# Substitutions in a nanobody against a pentapeptide repeat protein

The target is a pentapeptide repeat-containing protein from flowering plants (Mesangiospermae), or possibly one domain of it. Its site is made mostly of loops and mixes charged, polar and hydrophobic side chains.

Target sequence: QGADLSDADLRNADFSLANVTKVNLTNANLEGALVTGNTSFKGSNIYGADFTDVPLRDDQRDYLCKIADGVNTTTGNATKETLFCK

Starting nanobody (VHH): QVQLVESGGGLVQAGGSLRLSCAASGSTSPFLAMGWYRQAPGKQREVVATSFLDGIIRYADSVKGRFTISRDNDKNTVDLQMNNLKPEDTADYYCRANLLGMSPDESPYWGQGTQVTVSS

Predicted complex (target, then binder):
């Protein structure tokens, strides 16, 4: 989609039928959000986004870990840590 | 009202093993995520392992191959088997649970913690 969701409070949001492509998620709080294998983050900016408790398949996590950077300005959690990146 | 109670901490020699258990009570919804965090003195709390409702399991890189998380749905528990313990694993260990379909104001939940000390 192309939405600007920077700094958004998206805790427990249901993305199971949504596409999250080309979205600005800078510093968004996605804690507990529901995603499925069909949810795509391609092209999205996730700098400082918090993915705590978000279930992600290996391919989804691997993609996000390649572009993960920053620390969420609200939660204080590093994006890479919330994704279990190496 | 959901309550999480940890047990199984203690003092152990390096190379040894401990099994932590977290019992959940009062839940009216399935758990989206149940897992373990730890906090060493003077450090920030960090994630150790998380078990998700859909069967996905994630481990922090520092514990992969040594720690195993498991759930028991009949007992409503999540356990952390810790093998080949190292002094750097010394920390307070906390159970965390996030319930499916709950308001973010009501979830997540934390336990009170259990201390693990690994002597060299």
């Amino acid at each position: 989609q192309g939405a600007d969701l920077s700094d958004a409070d998206l805790r427990n949001a249901d993305f199971s039928l949504a596409n999250v492509t080309k979205v600005n998620l800078t510093n968004a709080n996605l804690e507990g959000a529901l995603v499925t294998g069909n949810t795509s983050f391609k092209g999205s900016n996730i700098y400082g986004a918090d993915f705590t408790d978000v279930p992600l398949r290996d391919d989804q996590r691997d993609y996000l870990c390649k572009i993960a950077d920053g620390v969420n300005t609200t939660t204080g959690n590093a994006t890479k840590e919330t994704l279990f990146c190496k | 009202q959901v309550q999480l109670v940890e047990s199984g901490g203690g003092l152990v020699q390096a190379g040894g093993s401990l099994r932590l258990s977290c019992a959940a009570s009062g839940s009216t919804s399935p758990f989206l995520a149940m897992g373990w965090y730890r906090q060493a003195p003077g450090k920030q709390r960090e994630v150790v392992a998380t078990s998700f409702l859909d069967g996905i399991i994630r481990y922090a890189d520092s514990v992969k191959g040594r720690f195993t998380i498991s759930r028991d749905n009949d007992k409503n528990t999540v356990d952390l088997q810790m093998n080949n313990l190292k002094p750097e694993d010394t920390a307070d260990y906390y159970c965390r649970a996030n319930l499916l379909g709950m308001s973010p104001d009501e979830s997540p939940y934390w336990g009170q913690g259990t201390q693990v000390t690994v002597s060299s």

Every structure and binding effect described here is computed, not measured. Numbering runs sequentially along each chain, not by an antibody scheme, and residues belong to the binder unless marked as the target's. Each mutant is made from and compared with the current lead, initially the starting nanobody.

## Mutant 1

Q: What happens with glutamine in place of Leu32, leucine in place of Arg58, histidine in place of Arg96 and tyrosine in place of Asn98?

A: The set is predicted to be strongly deleterious and is dropped. No reliable pose emerges. Losing the salt bridges from Arg58 to target Asp58, and from Arg96 to target Glu31 and Asp53, may contribute.

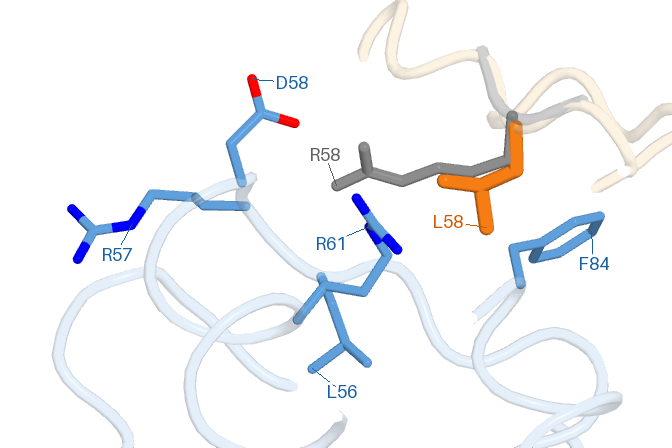
Leucine (orange) in place of Arg58 (gray), overlaid on the lead's pose, near target Leu56, Asp58, Arg61 and Phe84 (blue). In every panel, a dashed line is a polar contact in that particular model; the text counts only contacts that most of the models share.

## Mutant 2

Q: What about glutamine in place of Arg58 and isoleucine in place of Tyr59, both in CDR2?

A: This mutant is predicted to bind more weakly, so the lead stands. Gln58 still rests against target Phe84 but loses arginine's salt bridge to target Asp58 and hydrogen bond to the target Leu56 backbone. Position 59 only grazes the target either way, suggesting that arginine's charge and reach matter.

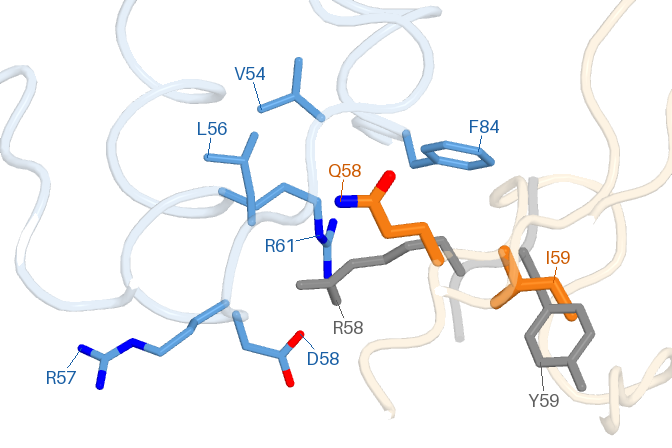
Glutamine in place of Arg58 and isoleucine in place of Tyr59, near target Leu56, Asp58 and Phe84.

## Mutant 3

Q: How do leucine in place of Phe52 and arginine in place of Asn98 fare?

A: They are expected to enhance affinity, and this becomes the current lead. In CDR3, Asn98 contacts only target Asp53, whereas Arg98 forms salt bridges with target Glu31 and Asp53 and hydrogen-bonds to target Asn12. A long cation plausibly suits this acidic patch. Leu52 in CDR2 may also contribute, keeping contact with target Asp53 and Pro55 while losing target Val54.

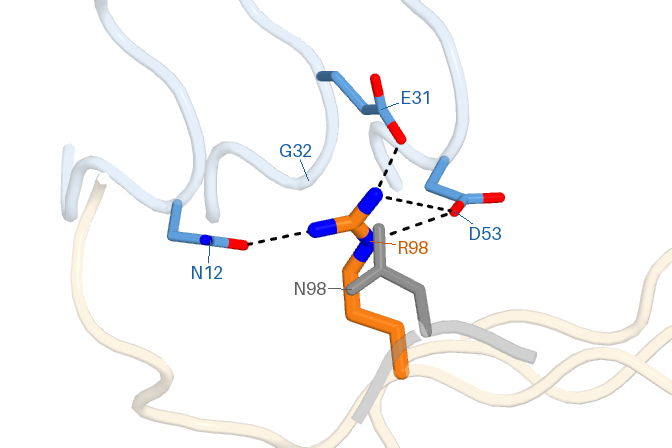
Arginine in place of Asn98, near target Asn12, Glu31, Gly32 and Asp53.

## Mutant 4

Q: What follows from proline in place of Leu99 and leucine in place of Met102, both in CDR3?

A: The pair is predicted to be beneficial and is carried forward. The contacts do not explain why: position 99 has no steady partner, and Leu102 lies against target Asn12 as methionine does. Proline may stiffen the loop.

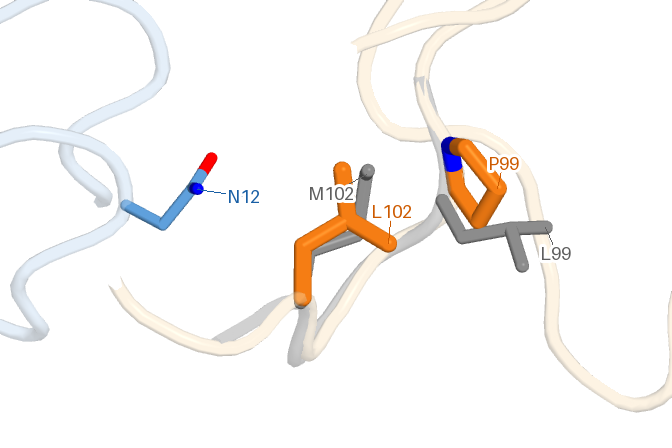
Leucine in place of Met102 and proline in place of Leu99, with target Asn12.

## Mutant 5

Q: What about lysine in place of Leu32, proline in place of Arg96, glycine in place of Pro104 and serine in place of Asp105?

A: The mutant is predicted to bind far more weakly and is set aside. Lys32 and the Gly104 backbone gain hydrogen bonds to target Asn12, and the Ser105 backbone to target Arg11. These apparently cannot offset losing Arg96's salt bridges, though proline could also distort CDR3.

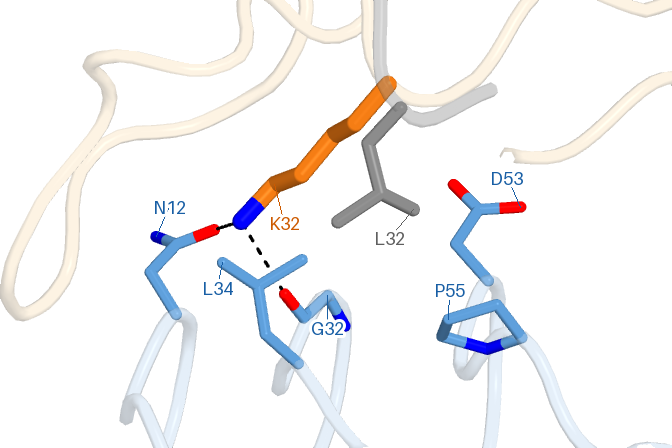
Lysine in place of Leu32, near target Asn12, Gly32 and Leu34.

## Mutant 6

Q: What comes of leucine in place of Thr50, tyrosine in place of Arg58, tryptophan in place of Pro104 and valine in place of Glu106?

A: They are expected to reduce affinity sharply and are not kept. The model finds no dependable pose. Tyrosine cannot reproduce Arg58's salt bridge, and added bulk near target Phe84 may crowd the interface.

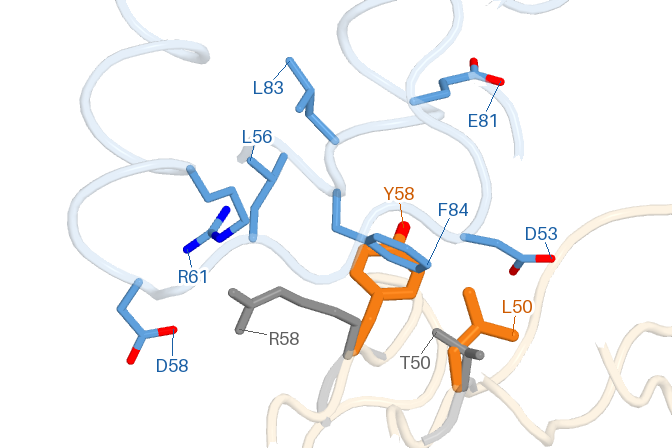
Tyrosine in place of Arg58 and leucine in place of Thr50, overlaid on the lead's pose, near target Asp58 and Phe84.

## Mutant 7

Q: How do threonine in place of Ile57 and arginine in place of Asp105 fare?

A: The pair is predicted to be neutral, leaving the lead unchanged. Position 57 has no lasting target contact either way. Arg105 sits near the like-charged target Arg11, and Asp54 loses its salt bridge to target Arg57, perhaps balanced by Leu53 settling against target Pro55.

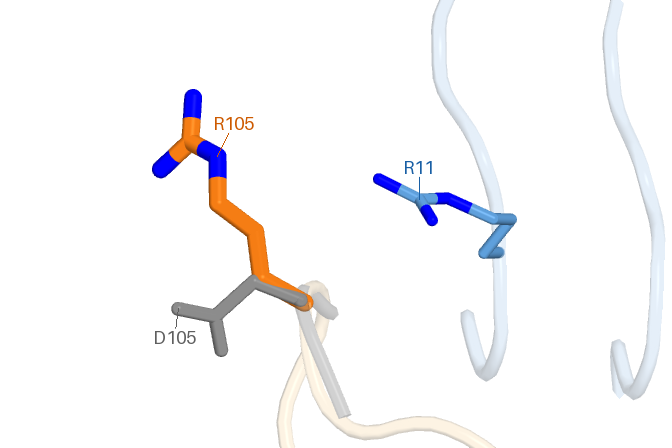
Arginine in place of Asp105, near target Arg11.

## Mutant 8

Q: What happens with glutamate in place of Ala33, valine in place of Leu52, aspartate in place of Pro104 and glutamate in place of Asp105?

A: The combination is predicted to be highly deleterious and is discarded. Its pose is uncertain. In the lead, Ala33 of CDR1 sits against target Asp53, where a larger, negative side chain would plausibly be repelled.

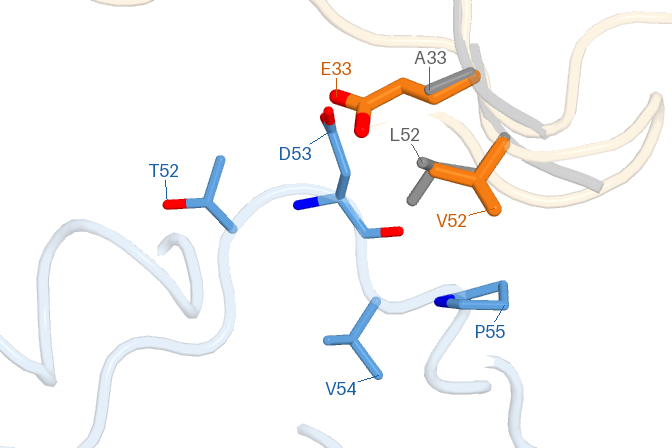
Valine in place of Leu52 and glutamate in place of Ala33, overlaid on the lead's pose, near target Asp53 and Pro55.

## Mutant 9

Q: What about asparagine in place of both Asp54 and Arg98?

A: This mutant is predicted to bind much more weakly, and the lead holds. Asn98 hydrogen-bonds to target Asp53 but lacks arginine's salt bridges and its reach to target Asn12. Asn54 gives up the salt bridge to target Arg57, so either lost charge could matter.

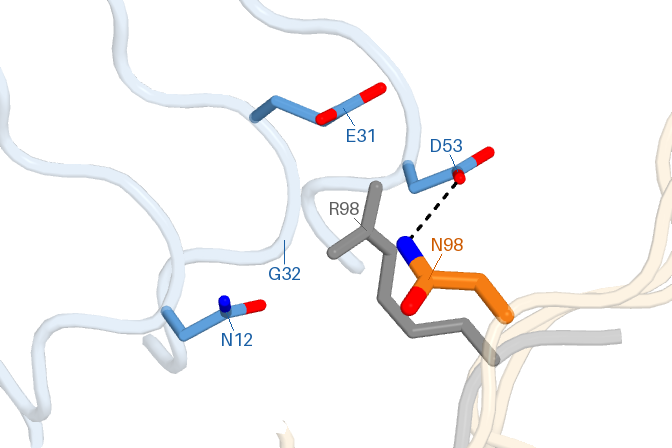
Asparagine in place of Arg98, near target Asn12, Glu31 and Asp53.

## Mutant 10

Q: What follows from tyrosine in place of Asp54, histidine in place of Arg98, glutamate in place of Asp105 and histidine in place of Glu106?

A: They are expected to reduce affinity and are dropped. His98 touches the same target residues as arginine but forms no salt bridges, while Tyr54 trades the bridge to target Arg57 for contact with target Pro55. Charge pairing again seems important.

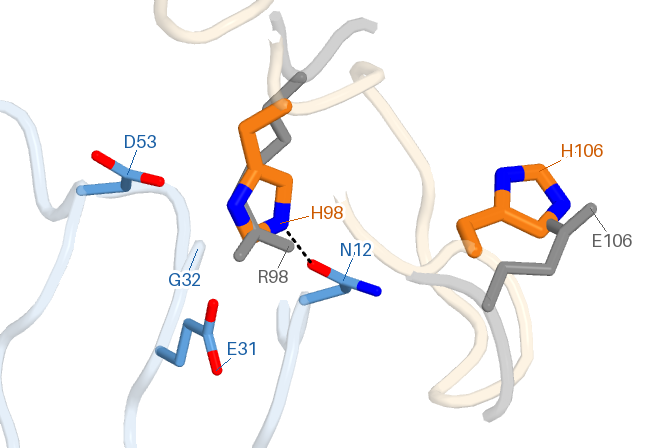
Histidine in place of both Arg98 and Glu106, near target Asn12, Glu31 and Asp53.

## Mutant 11

Q: How do methionine in place of Leu32, proline in place of Tyr59, glutamate in place of Arg96 and valine in place of Pro108 fare?

A: Together they are predicted to be severely deleterious, so none is kept. The binder cannot be placed reliably. Reversing the charge that faces target Glu31 and Asp53 is a likely contributor.

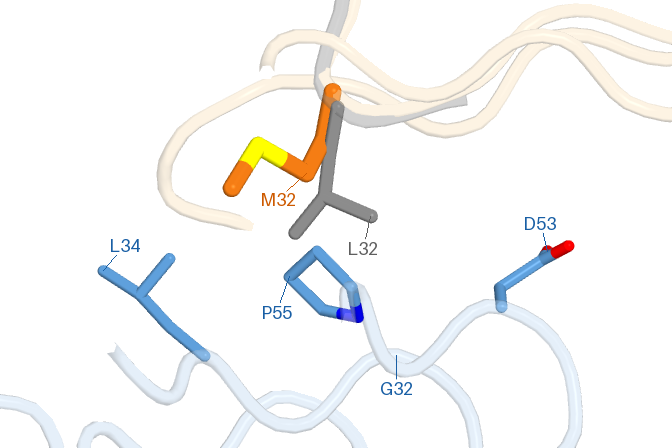
Methionine in place of Leu32, overlaid on the lead's pose, near target Gly32, Leu34 and Asp53.

## Mutant 12

Q: What comes of valine in place of Thr50 and aspartate in place of Glu106?

A: Predicted affinity is about the same, and the lead stays. Valine, similar in size to threonine, still brushes target Phe84. Position 106 bonds to target Asn12 through its backbone, which aspartate also supplies.

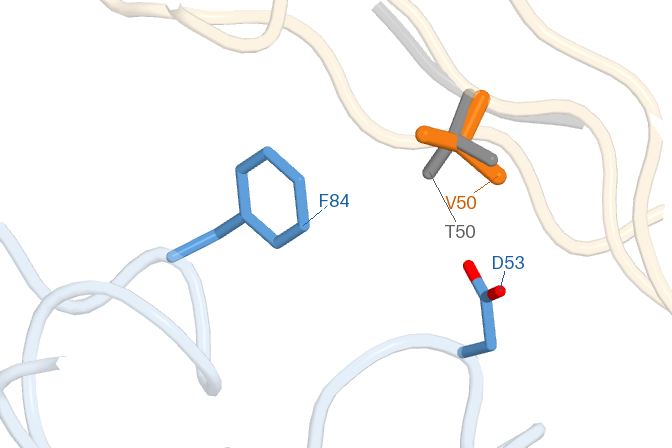
Valine in place of Thr50, near target Asp53 and Phe84.

## Mutant 13

Q: What about tyrosine in place of Ser103 and asparagine in place of Pro108?

A: The mutant is predicted to bind far more weakly and is discarded. Position 103 loses its backbone hydrogen bond to target Asn12. Arg98 also loses its bond to that residue, and Arg96 its salt bridge to target Glu31, suggesting that CDR3 shifts.

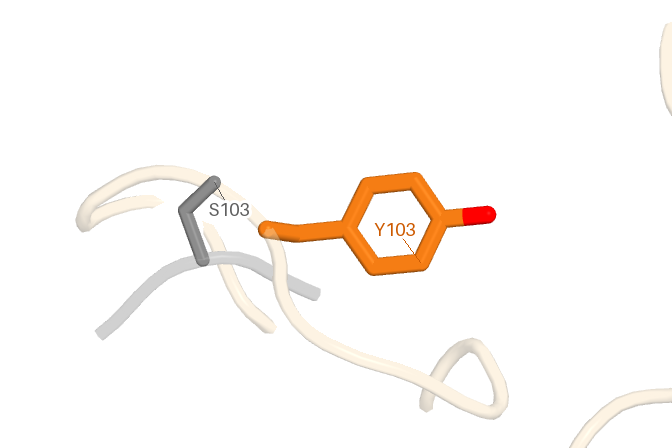
Tyrosine in place of Ser103, with the lead overlaid on the mutant's pose and no target residue near enough to draw.

## Mutant 14

Q: What happens with phenylalanine in place of Tyr59, isoleucine in place of Leu102, leucine in place of Pro104 and glutamine in place of Glu106?

A: They are expected to reduce affinity greatly, and the lead remains. Ile102 loses contact with target Asn12, and Gln106 bonds to target Arg11 instead of target Asn12. Arg96 again loses its bridge to target Glu31, and Arg98 its bond to target Asn12, consistent with a displaced loop.

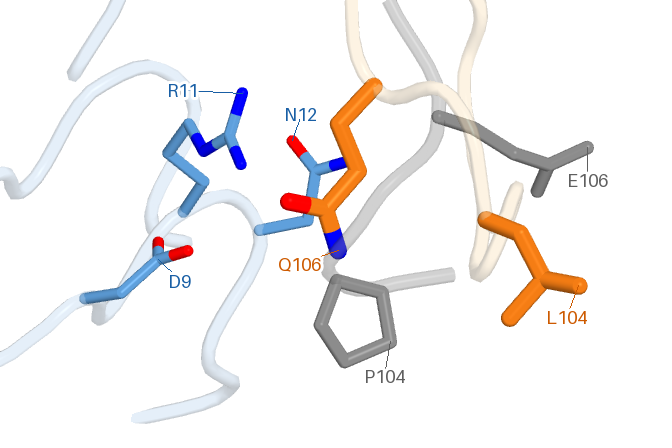
Glutamine in place of Glu106 and leucine in place of Pro104, near target Asp9, Arg11 and Asn12.

## Mutant 15

Q: What follows from glycine in place of Ser29, arginine in place of both Ser103 and Asp105, and proline in place of Ser107?

A: This mutant is predicted to bind more tightly and becomes the current lead. Arg103 keeps the backbone bond to target Asn12. Where Asp105 only grazes target Arg11, Arg105 bonds to it backbone to backbone and lies against target Asp9. Gly29 and Pro107 have no steady target contact. Since Arg105 also appears in the neutral mutant 7, its new neighbors may help position it.

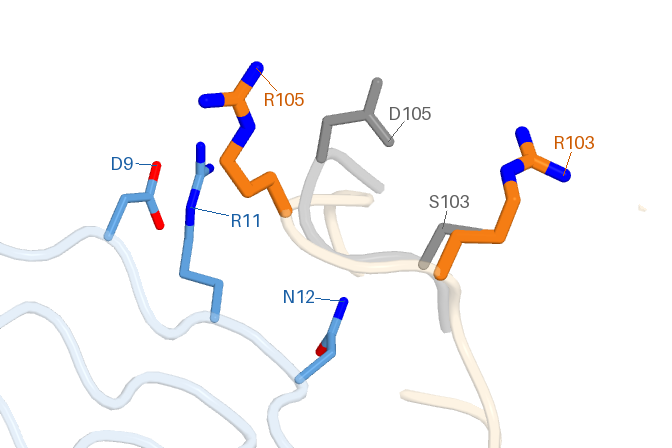
Arginine in place of both Asp105 and Ser103, near target Asp9, Arg11 and Asn12.

## Mutant 16

Q: How do phenylalanine in place of Leu53 and asparagine in place of Arg96 fare?

A: The pair is predicted to be strongly deleterious and is dropped. No trustworthy pose results. Leu53 only skims target Leu34 and Pro55, so losing Arg96's salt bridges seems the likelier cause.

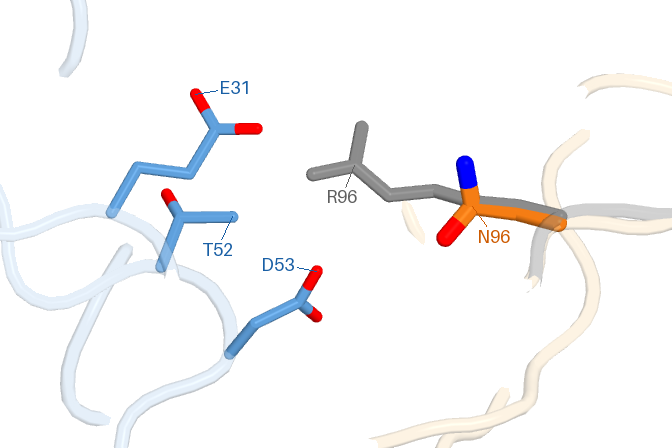
Asparagine in place of Arg96, overlaid on the lead's pose, near target Glu31, Thr52 and Asp53.

## Mutant 17

Q: What about serine in place of Leu53 and leucine in place of Arg98?

A: They are expected to reduce affinity steeply and are not kept. The pose is unresolved, but leucine has neither charge nor side-chain hydrogen bonds to offer Arg98's partners, a probable source of the loss.

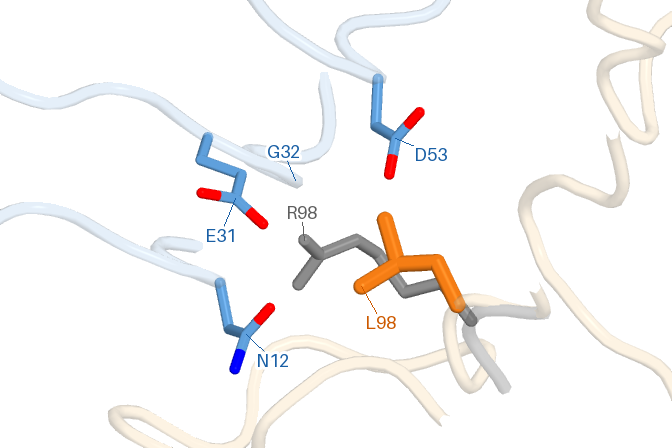
Leucine in place of Arg98, overlaid on the lead's pose, near target Asn12, Glu31 and Asp53.

## What this target wants from a binder

The best design is mutant 15, which also carries the substitutions of mutants 3 and 4. It is predicted to bind far more tightly than the starting nanobody.

Final sequence: QVQLVESGGGLVQAGGSLRLSCAASGSTGPFLAMGWYRQAPGKQREVVATSLLDGIIRYADSVKGRFTISRDNDKNTVDLQMNNLKPEDTADYYCRARPLGLRPREPPYWGQGTQVTVSS

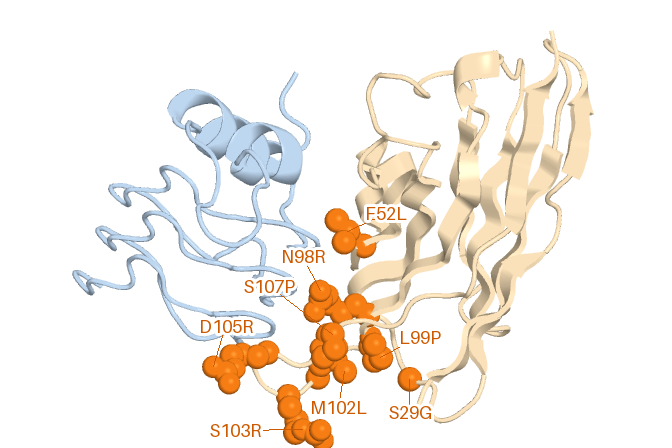
The final complex, with the target pale blue, the binder pale orange and side chains that differ from the start as orange spheres.

The predictions favor long, positive side chains facing the target's acids: Arg96 and Arg98 at target Glu31 and Asp53, and Arg58 at target Asp58. Every mutant that replaces one of them is predicted to bind more weakly, although each also carries other substitutions.

Around these arginines, the favored design uses aliphatic packing: Leu32, Ala33 and Leu52 against target Asp53, Leu52 and Ile56 against target Pro55, Leu100 against target Leu34, and Val47 against target Phe84. CDR3 holds target Arg11 and Asn12 through backbone hydrogen bonds at positions 103, 105 and 106, with Leu102 alongside, so loop shape probably matters there.

The predictions argue against neutralizing or reversing the central arginines, adding negative charge beside target Asp53, and making CDR3 substitutions that loosen its hold on target Asn12 and Glu31.